The target was an amino acid transporter from Parenemella sanctibonifatiensis, or possibly one domain of it.

Target sequence: MNLDDVIEMVSGMMRPYPRSWWIAGGWAVDCHAGRETRAHGDVDIMMDARDNAELFELLAGRGPRLRTSRTGEEEPWDGRHLPAGPYVVRVDVDGVLFEFLPSLFEGREWVFPRGSHGIRRDRDEFNLETPVGVPCAPPEVVLLYKSRQLVPKDNEDFATLLPVLSSSQRAWLAGTLKDDHPWKGELGD

The site consisted mostly of loops, notably the target's stretches from Arg80 to Pro86 and from Leu104 to Ile119. The binder was a helical minibinder of 89 residues.

Starting sequence: MTAAEIAAEARRIDRRMRELIALQRANGVDPDSEEYDGSSYQLRSALLIMHYAPLPDQRRALRSARRLLRRFERQVRRQVRRARRRAAR

Predicted structure:
Amino acid sequence: MNLDDVIEMVSGMMRPYPRSWWIAGGWAVDCHAGRETRAHGDVDIMMDARDNAELFELLAGRGPRLRTSRTGEEEPWDGRHLPAGPYVVRVDVDGVLFEFLPSLFEGREWVFPRGSHGIRRDRDEFNLETPVGVPCAPPEVVLLYKSRQLVPKDNEDFATLLPVLSSSQRAWLAGTLKDDHPWKGELGD
Amino acid sequence: MTAAEIAAEARRIDRRMRELIALQRANGVDPDSEEYDGSSYQLRSALLIMHYAPLPDQRRALRSARRLLRRFERQVRRQVRRARRRAAR
């Protein structure tokens, strides 16, 4: 499945969804680059956890499942309101796994799910135009998640997105990293 | 439990959570050194549900928030003890 297929499939599926949503994860890298950069797997979609009733209405006919992040256990979703954090909502659409990521927004700020002090980003930073014309999580937010994993493909994604980042985005991401993080020297310029 | 009583409990839990976060800050607890369990994040999310969801969901969120607050407090106390021991060396 190529980038154009993913964009078409996501756009079609999310058209009746009445709230904000953003492509996240590996496919968001390609969305910001405007081209297919490497093979990717699941389609990740971020949304505000407060809107999960609307998400259930969107997904009810597709057999949505909850995956518990800590244990990996899955159960059917009965439509109850979900907190951000413990669950990923999964559906299979035409052989493609979609994962919906209910995320915490406090007032006007997206909140990173790791750490008790909370790394935050203003929601206005999620209003980016992308080359592909669909909403995507900001590239510095995408990279923040990857900065905590640092497998080889995360370094590839960093190299891909570095030229796309504005100076403001670079500064914000650098501020989220420890002084000895391997990406930090690259962000200083 | 009535909606008014849930709202009062939510304010108490929120206040205690903020006190625990302040305690972390006062002791230099590094957010990246925390165990990845997400208890503070999930607690914030549960508190938000109590403001907007139907009453049955509010009741579930309250029960979860009470458990999460206890877990978060234990985590913070461990972190602070470790930080104080390191500072004393």

All structures and binding effects here were computed, and none is an experimental finding. Each trial altered the reference, meaning the best design up to then, and was compared with it.

The first trial made Q42E in the binder's second helix, where Gln42 lay against the target's Pro86. The change was predicted to be affinity-neutral. Glu42 kept that contact and formed a salt bridge with the target's Arg70, perhaps gaining only enough to pay for shedding water. The reference stayed.

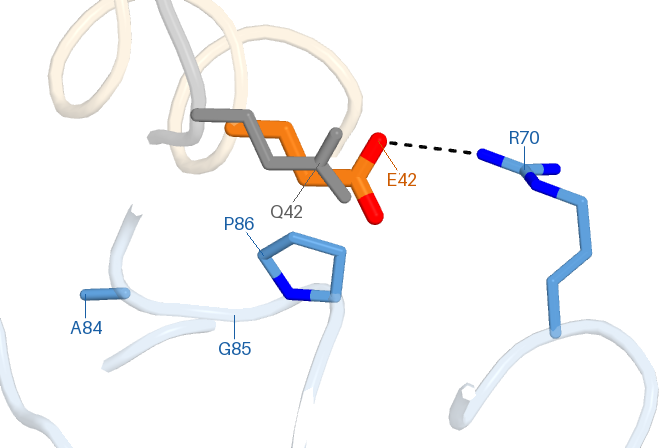
Q42E near the target's Arg70 and Pro86, with the old side chain gray, the new one orange and target residues blue. Throughout, dashed lines are the polar contacts of just the one model drawn; only those that persist from model to model count as bonds in the text.

Next came P31G, in the loop before the second helix, where Pro31 rested on the target's His117. The model suggested higher affinity than before. Gly31 made a backbone-to-backbone hydrogen bond with the target's Ser116, and the binder's Tyr36 gained contact with that same target loop. Glycine's flexibility may have let the two loops fit more closely. P31G was carried forward.

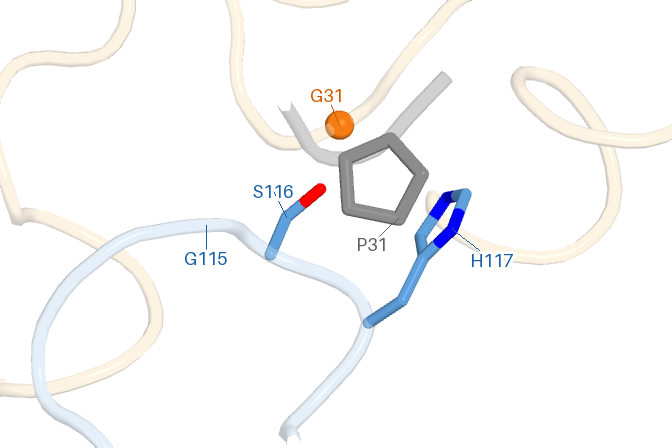
P31G beside the target's Gly115, Ser116 and His117.

L48Q replaced a second-helix leucine that touched the target's Arg50. For this variant, predicted affinity improved. Gln48 kept the contact and added a hydrogen bond to the backbone of the target's Phe105. An amide probably suited this spot because it could satisfy a main-chain polar group, which leucine cannot do. L48Q joined P31G in the reference.

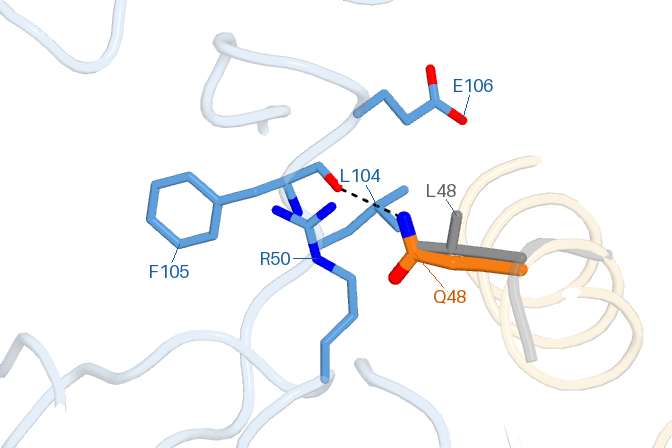
L48Q with the target's Arg50 and Phe105.

R44F altered the second helix where Arg44 touched the target's Leu104 and hydrogen-bonded to its Ser116 backbone, close to the like charge of its Arg120. Against the reference, it likely lost on binding, by a large computed margin. Phe44 kept only the Leu104 contact. Arginine's polar tip was apparently worth more than relief from the repulsion, and the change was dropped.

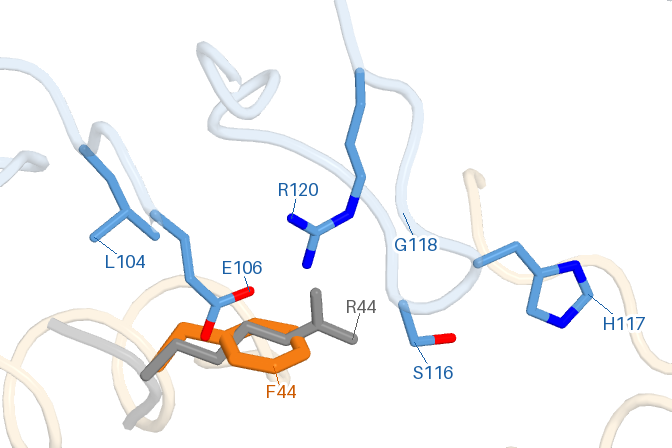
R44F among the target's Leu104, Glu106, Ser116 and Arg120.

Y36L changed a binder loop tyrosine that leaned on the target's Pro113 and Arg114. The prediction classed it as affinity-neutral. Leu36 touched only Pro113, so the aromatic ring and its contact with Arg114 seemed to contribute little. The reference kept Tyr36.

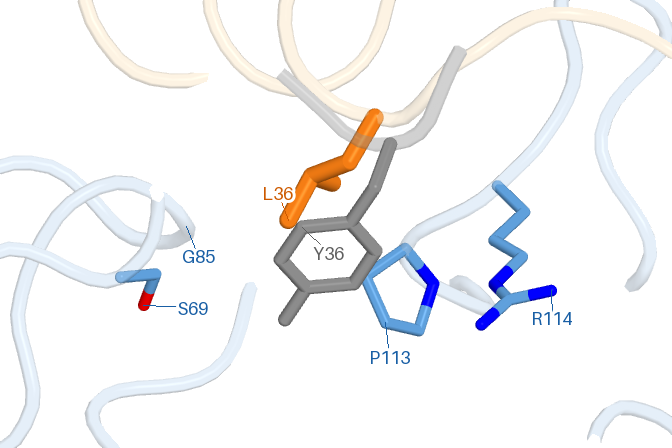
Y36L near the target's Pro113 and Arg114.

G31L returned to the loop glycine whose backbone bonded to the target's Ser116. The model put affinity far lower than before. Leu31 kept the bond and even touched Ser116, but elsewhere the binder lost contacts with the target's His117 and Ser116 and a salt bridge to its Arg148. A bulky side chain probably displaced the surrounding loop. Gly31 stayed.

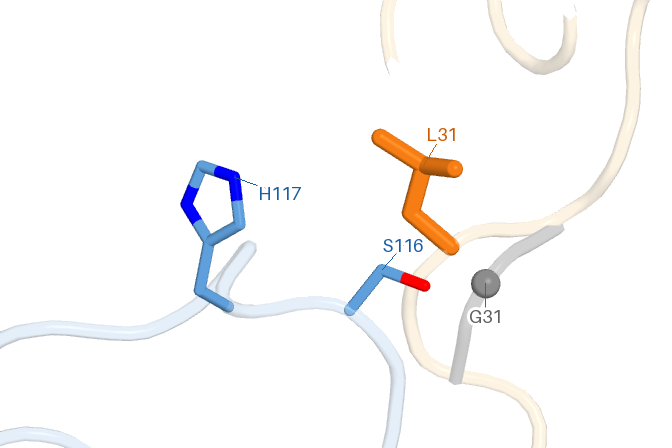
G31L beside the target's Ser116 and His117.

Y41R replaced a second-helix tyrosine nestled among the target's Ala84, Gly85, Leu104, Val111, Phe112 and Pro113, with a hydrogen bond to the Leu104 backbone. Predicted affinity declined steeply, and the variant could not be placed reliably on the target. With no trustworthy contacts to inspect, a plausible inference was that this largely nonpolar pocket favored a ring and tolerated a charge poorly. The change was discarded.

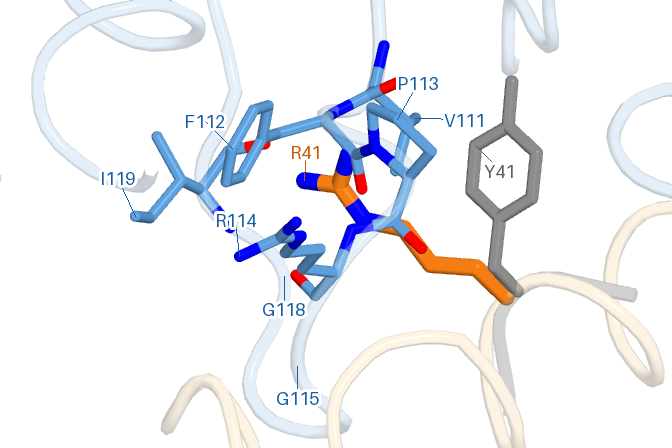
Y41R laid onto the earlier design's pose, near the target's Val111, Phe112 and Pro113.

Q48R and D57S were tried together. The binder's Gln48 touched the target's Arg50 and bonded to its Phe105 backbone, while Asp57, in the third helix, touched the target's His81 and bonded to its backbone. The pair likely lost to the reference, with much weaker predicted binding. Both hydrogen bonds vanished: Arg48 met the target's Leu104 and Glu106 but sat near the positive Arg50, and Ser57 only grazed its Arg80 and Leu82. Repulsion and lost bonds may both have mattered, though the blame could not be divided. Neither change was kept.

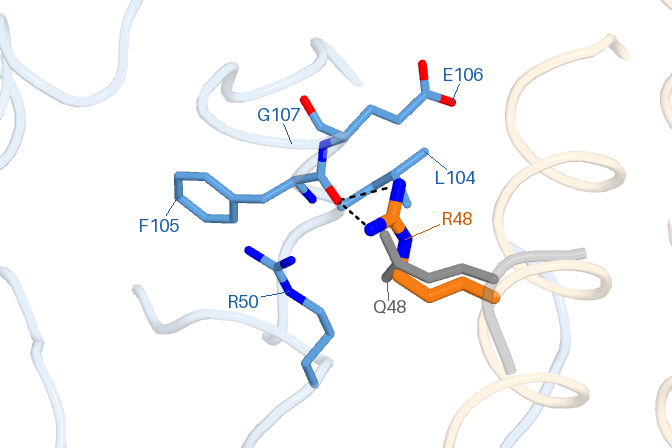
Q48R with the target's Arg50, Leu104, Phe105 and Glu106.

P54R changed the loop after the second helix, where Pro54 sat against the target's His81. It was predicted to be affinity-reducing. Arg54 found no lasting partner. Proline had probably supplied both a compact surface for the histidine and a stiff turn, and it remained in the reference.

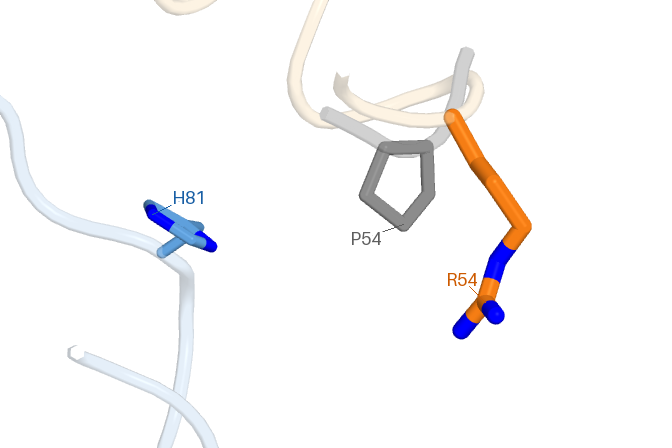
P54R near the target's His81.

V29N and Q42F came as a pair. The binder's loop residue Val29 just brushed the target's His117, and Gln42 lay against its Pro86. The model left affinity about where it was. Asn29 made a backbone hydrogen bond to His117, and Phe42 covered the target's Gly85 as well as Pro86. The added contacts did not explain the tie, though Q42E had also found position 42 tolerant. The reference was unchanged.

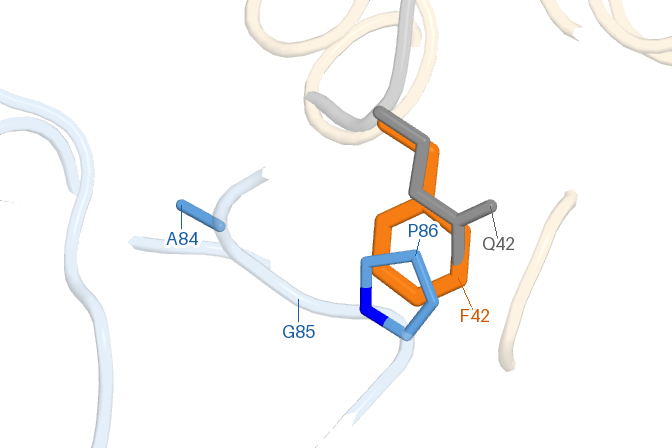
Q42F beside the target's Ala84, Gly85 and Pro86.

Another trial combined D37E with Y41A. The binder's loop residue Asp37 formed a salt bridge with the target's Arg70, and Tyr41 filled the pocket around its Leu104 and Val111. For this variant, predicted affinity declined. Glu37 preserved the bridge, whereas Ala41 reached only the target's Pro113 and lacked tyrosine's hydrogen bond. The emptied pocket was the likelier cause, although neither change was tested alone. Both were dropped.

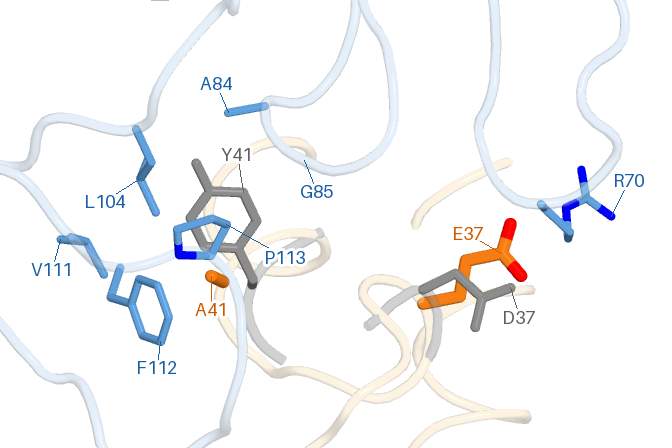
Y41A and D37E, with the target's Arg70, Leu104, Val111 and Pro113.

R44N revisited the binder arginine that touched the target's Leu104 and bonded to its Ser116 backbone. It likely lost heavily on binding, and the model found no dependable arrangement for the complex. Read alongside R44F, this suggested that neither bulk nor polarity alone sufficed, and that the position needed arginine's reach with a charged, hydrogen-bonding end. Arg44 stayed.

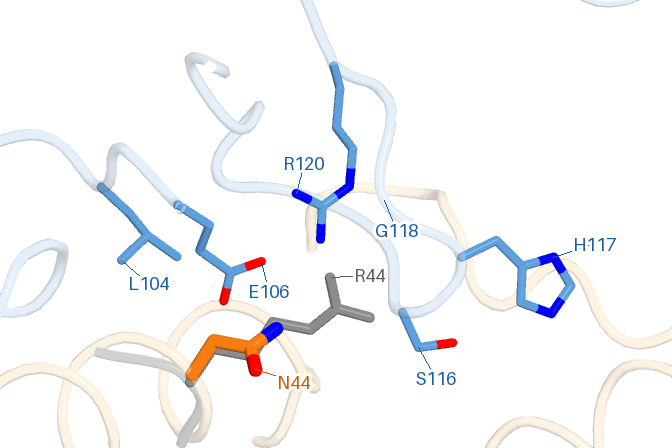
R44N laid onto the earlier design's pose, near the target's Leu104, Glu106, Ser116 and Arg120.

I49F and R60N changed the second and third helices. Ile49 touched the target's Pro83, and Arg60 made only glancing contact with its Arg80. Together they were predicted to be affinity-neutral. Phe49 spread across the target's His81, Leu82 and Pro83, while Asn60 had no stable contact. The binder's Ser45, Ala53 and Asp57 each lost an interaction with that loop, so gains and losses may have cancelled. The pair was not kept.

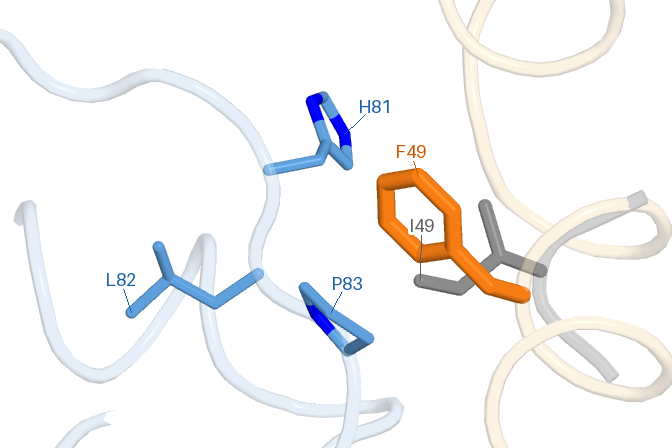
I49F along the target's His81, Leu82 and Pro83.

S40T added a methyl group in the second helix, where Ser40 touched the target's Ser116. The model suggested essentially unchanged affinity. Thr40 gained a hydrogen bond to the Ser116 backbone, but the binder's Asp30 lost a salt bridge to the target's Lys178, and its Glu34 replaced Asp32 as partner to the target's Arg148. This looked like an even exchange, and Ser40 stayed.

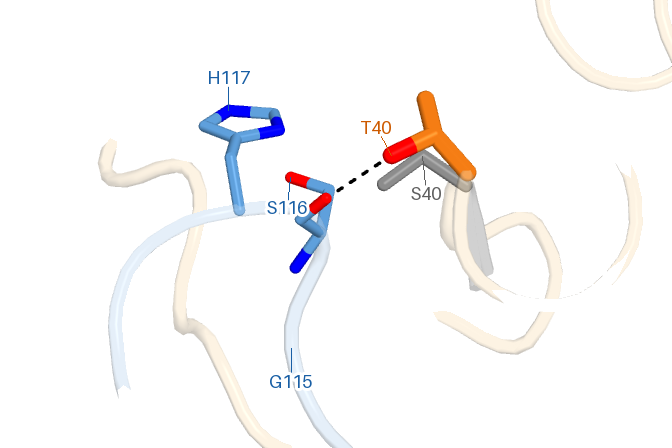
S40T beside the target's Gly115, Ser116 and His117.

Y36D was paired with A46N. The binder's Tyr36 leaned on the target's Pro113 and Arg114, while Ala46, in the second helix, had no regular partner. Predicted affinity improved. Asp36 lay against the target's Gly115 and hydrogen-bonded to its backbone, Asn46 reached its Pro83, and the binder's Gln24 regained a bond to its His117. A carboxylate suited to an exposed backbone and a longer side chain closing a gap were both plausible contributors, but neither was isolated. Both changes were kept.

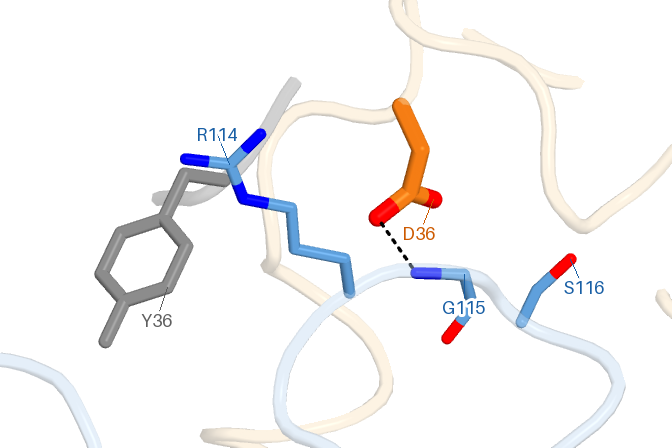
Y36D near the target's Arg114, Gly115 and Ser116, with the old binder laid onto the new pose.

The best design overall therefore carried P31G, Y36D, A46N and L48Q. Its predicted binding was far better than the start's, and its interface was modelled with confidence.

Final sequence: MTAAEIAAEARRIDRRMRELIALQRANGVDGDSEEDDGSSYQLRSNLQIMHYAPLPDQRRALRSARRLLRRFERQVRRQVRRARRRAAR

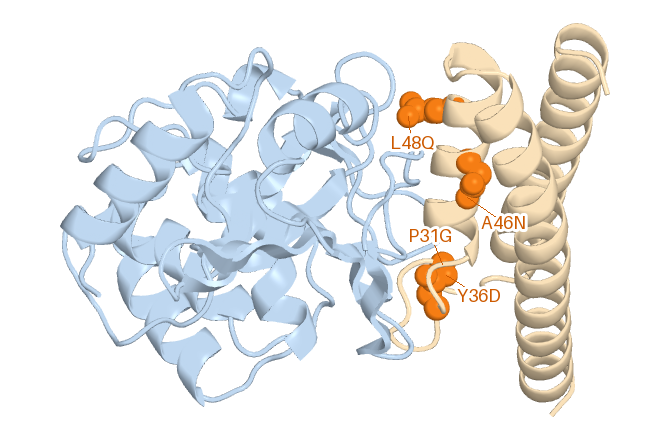
The final complex, with the target pale blue, the binder pale orange and side chains that differ from the start as orange spheres.

The predictions favored a binder anchored by its second helix. Position 41 called for tyrosine, filling the pocket by the target's Leu104, Val111 and Pro113. Position 44 called for arginine, which in the final model touched the target's Leu104 and formed a salt bridge with its Glu106. Around these, the favored binder residues often bonded to target backbone: Gly31 to Ser116, Gln48 to Phe105 and, as part of a pair with Asn46, Asp36 to Gly115. The binder's Pro54 and Asp57 held the target's His81.

The predictions argued against bulk at binder position 31, charge or a small side chain at 41, and replacing Arg44 or Pro54. They also disfavored arginine at 48 combined with serine at 57. Positions 29, 40, 42, 49 and 60 tolerated the changes tried, but extra contacts there brought no predicted gain.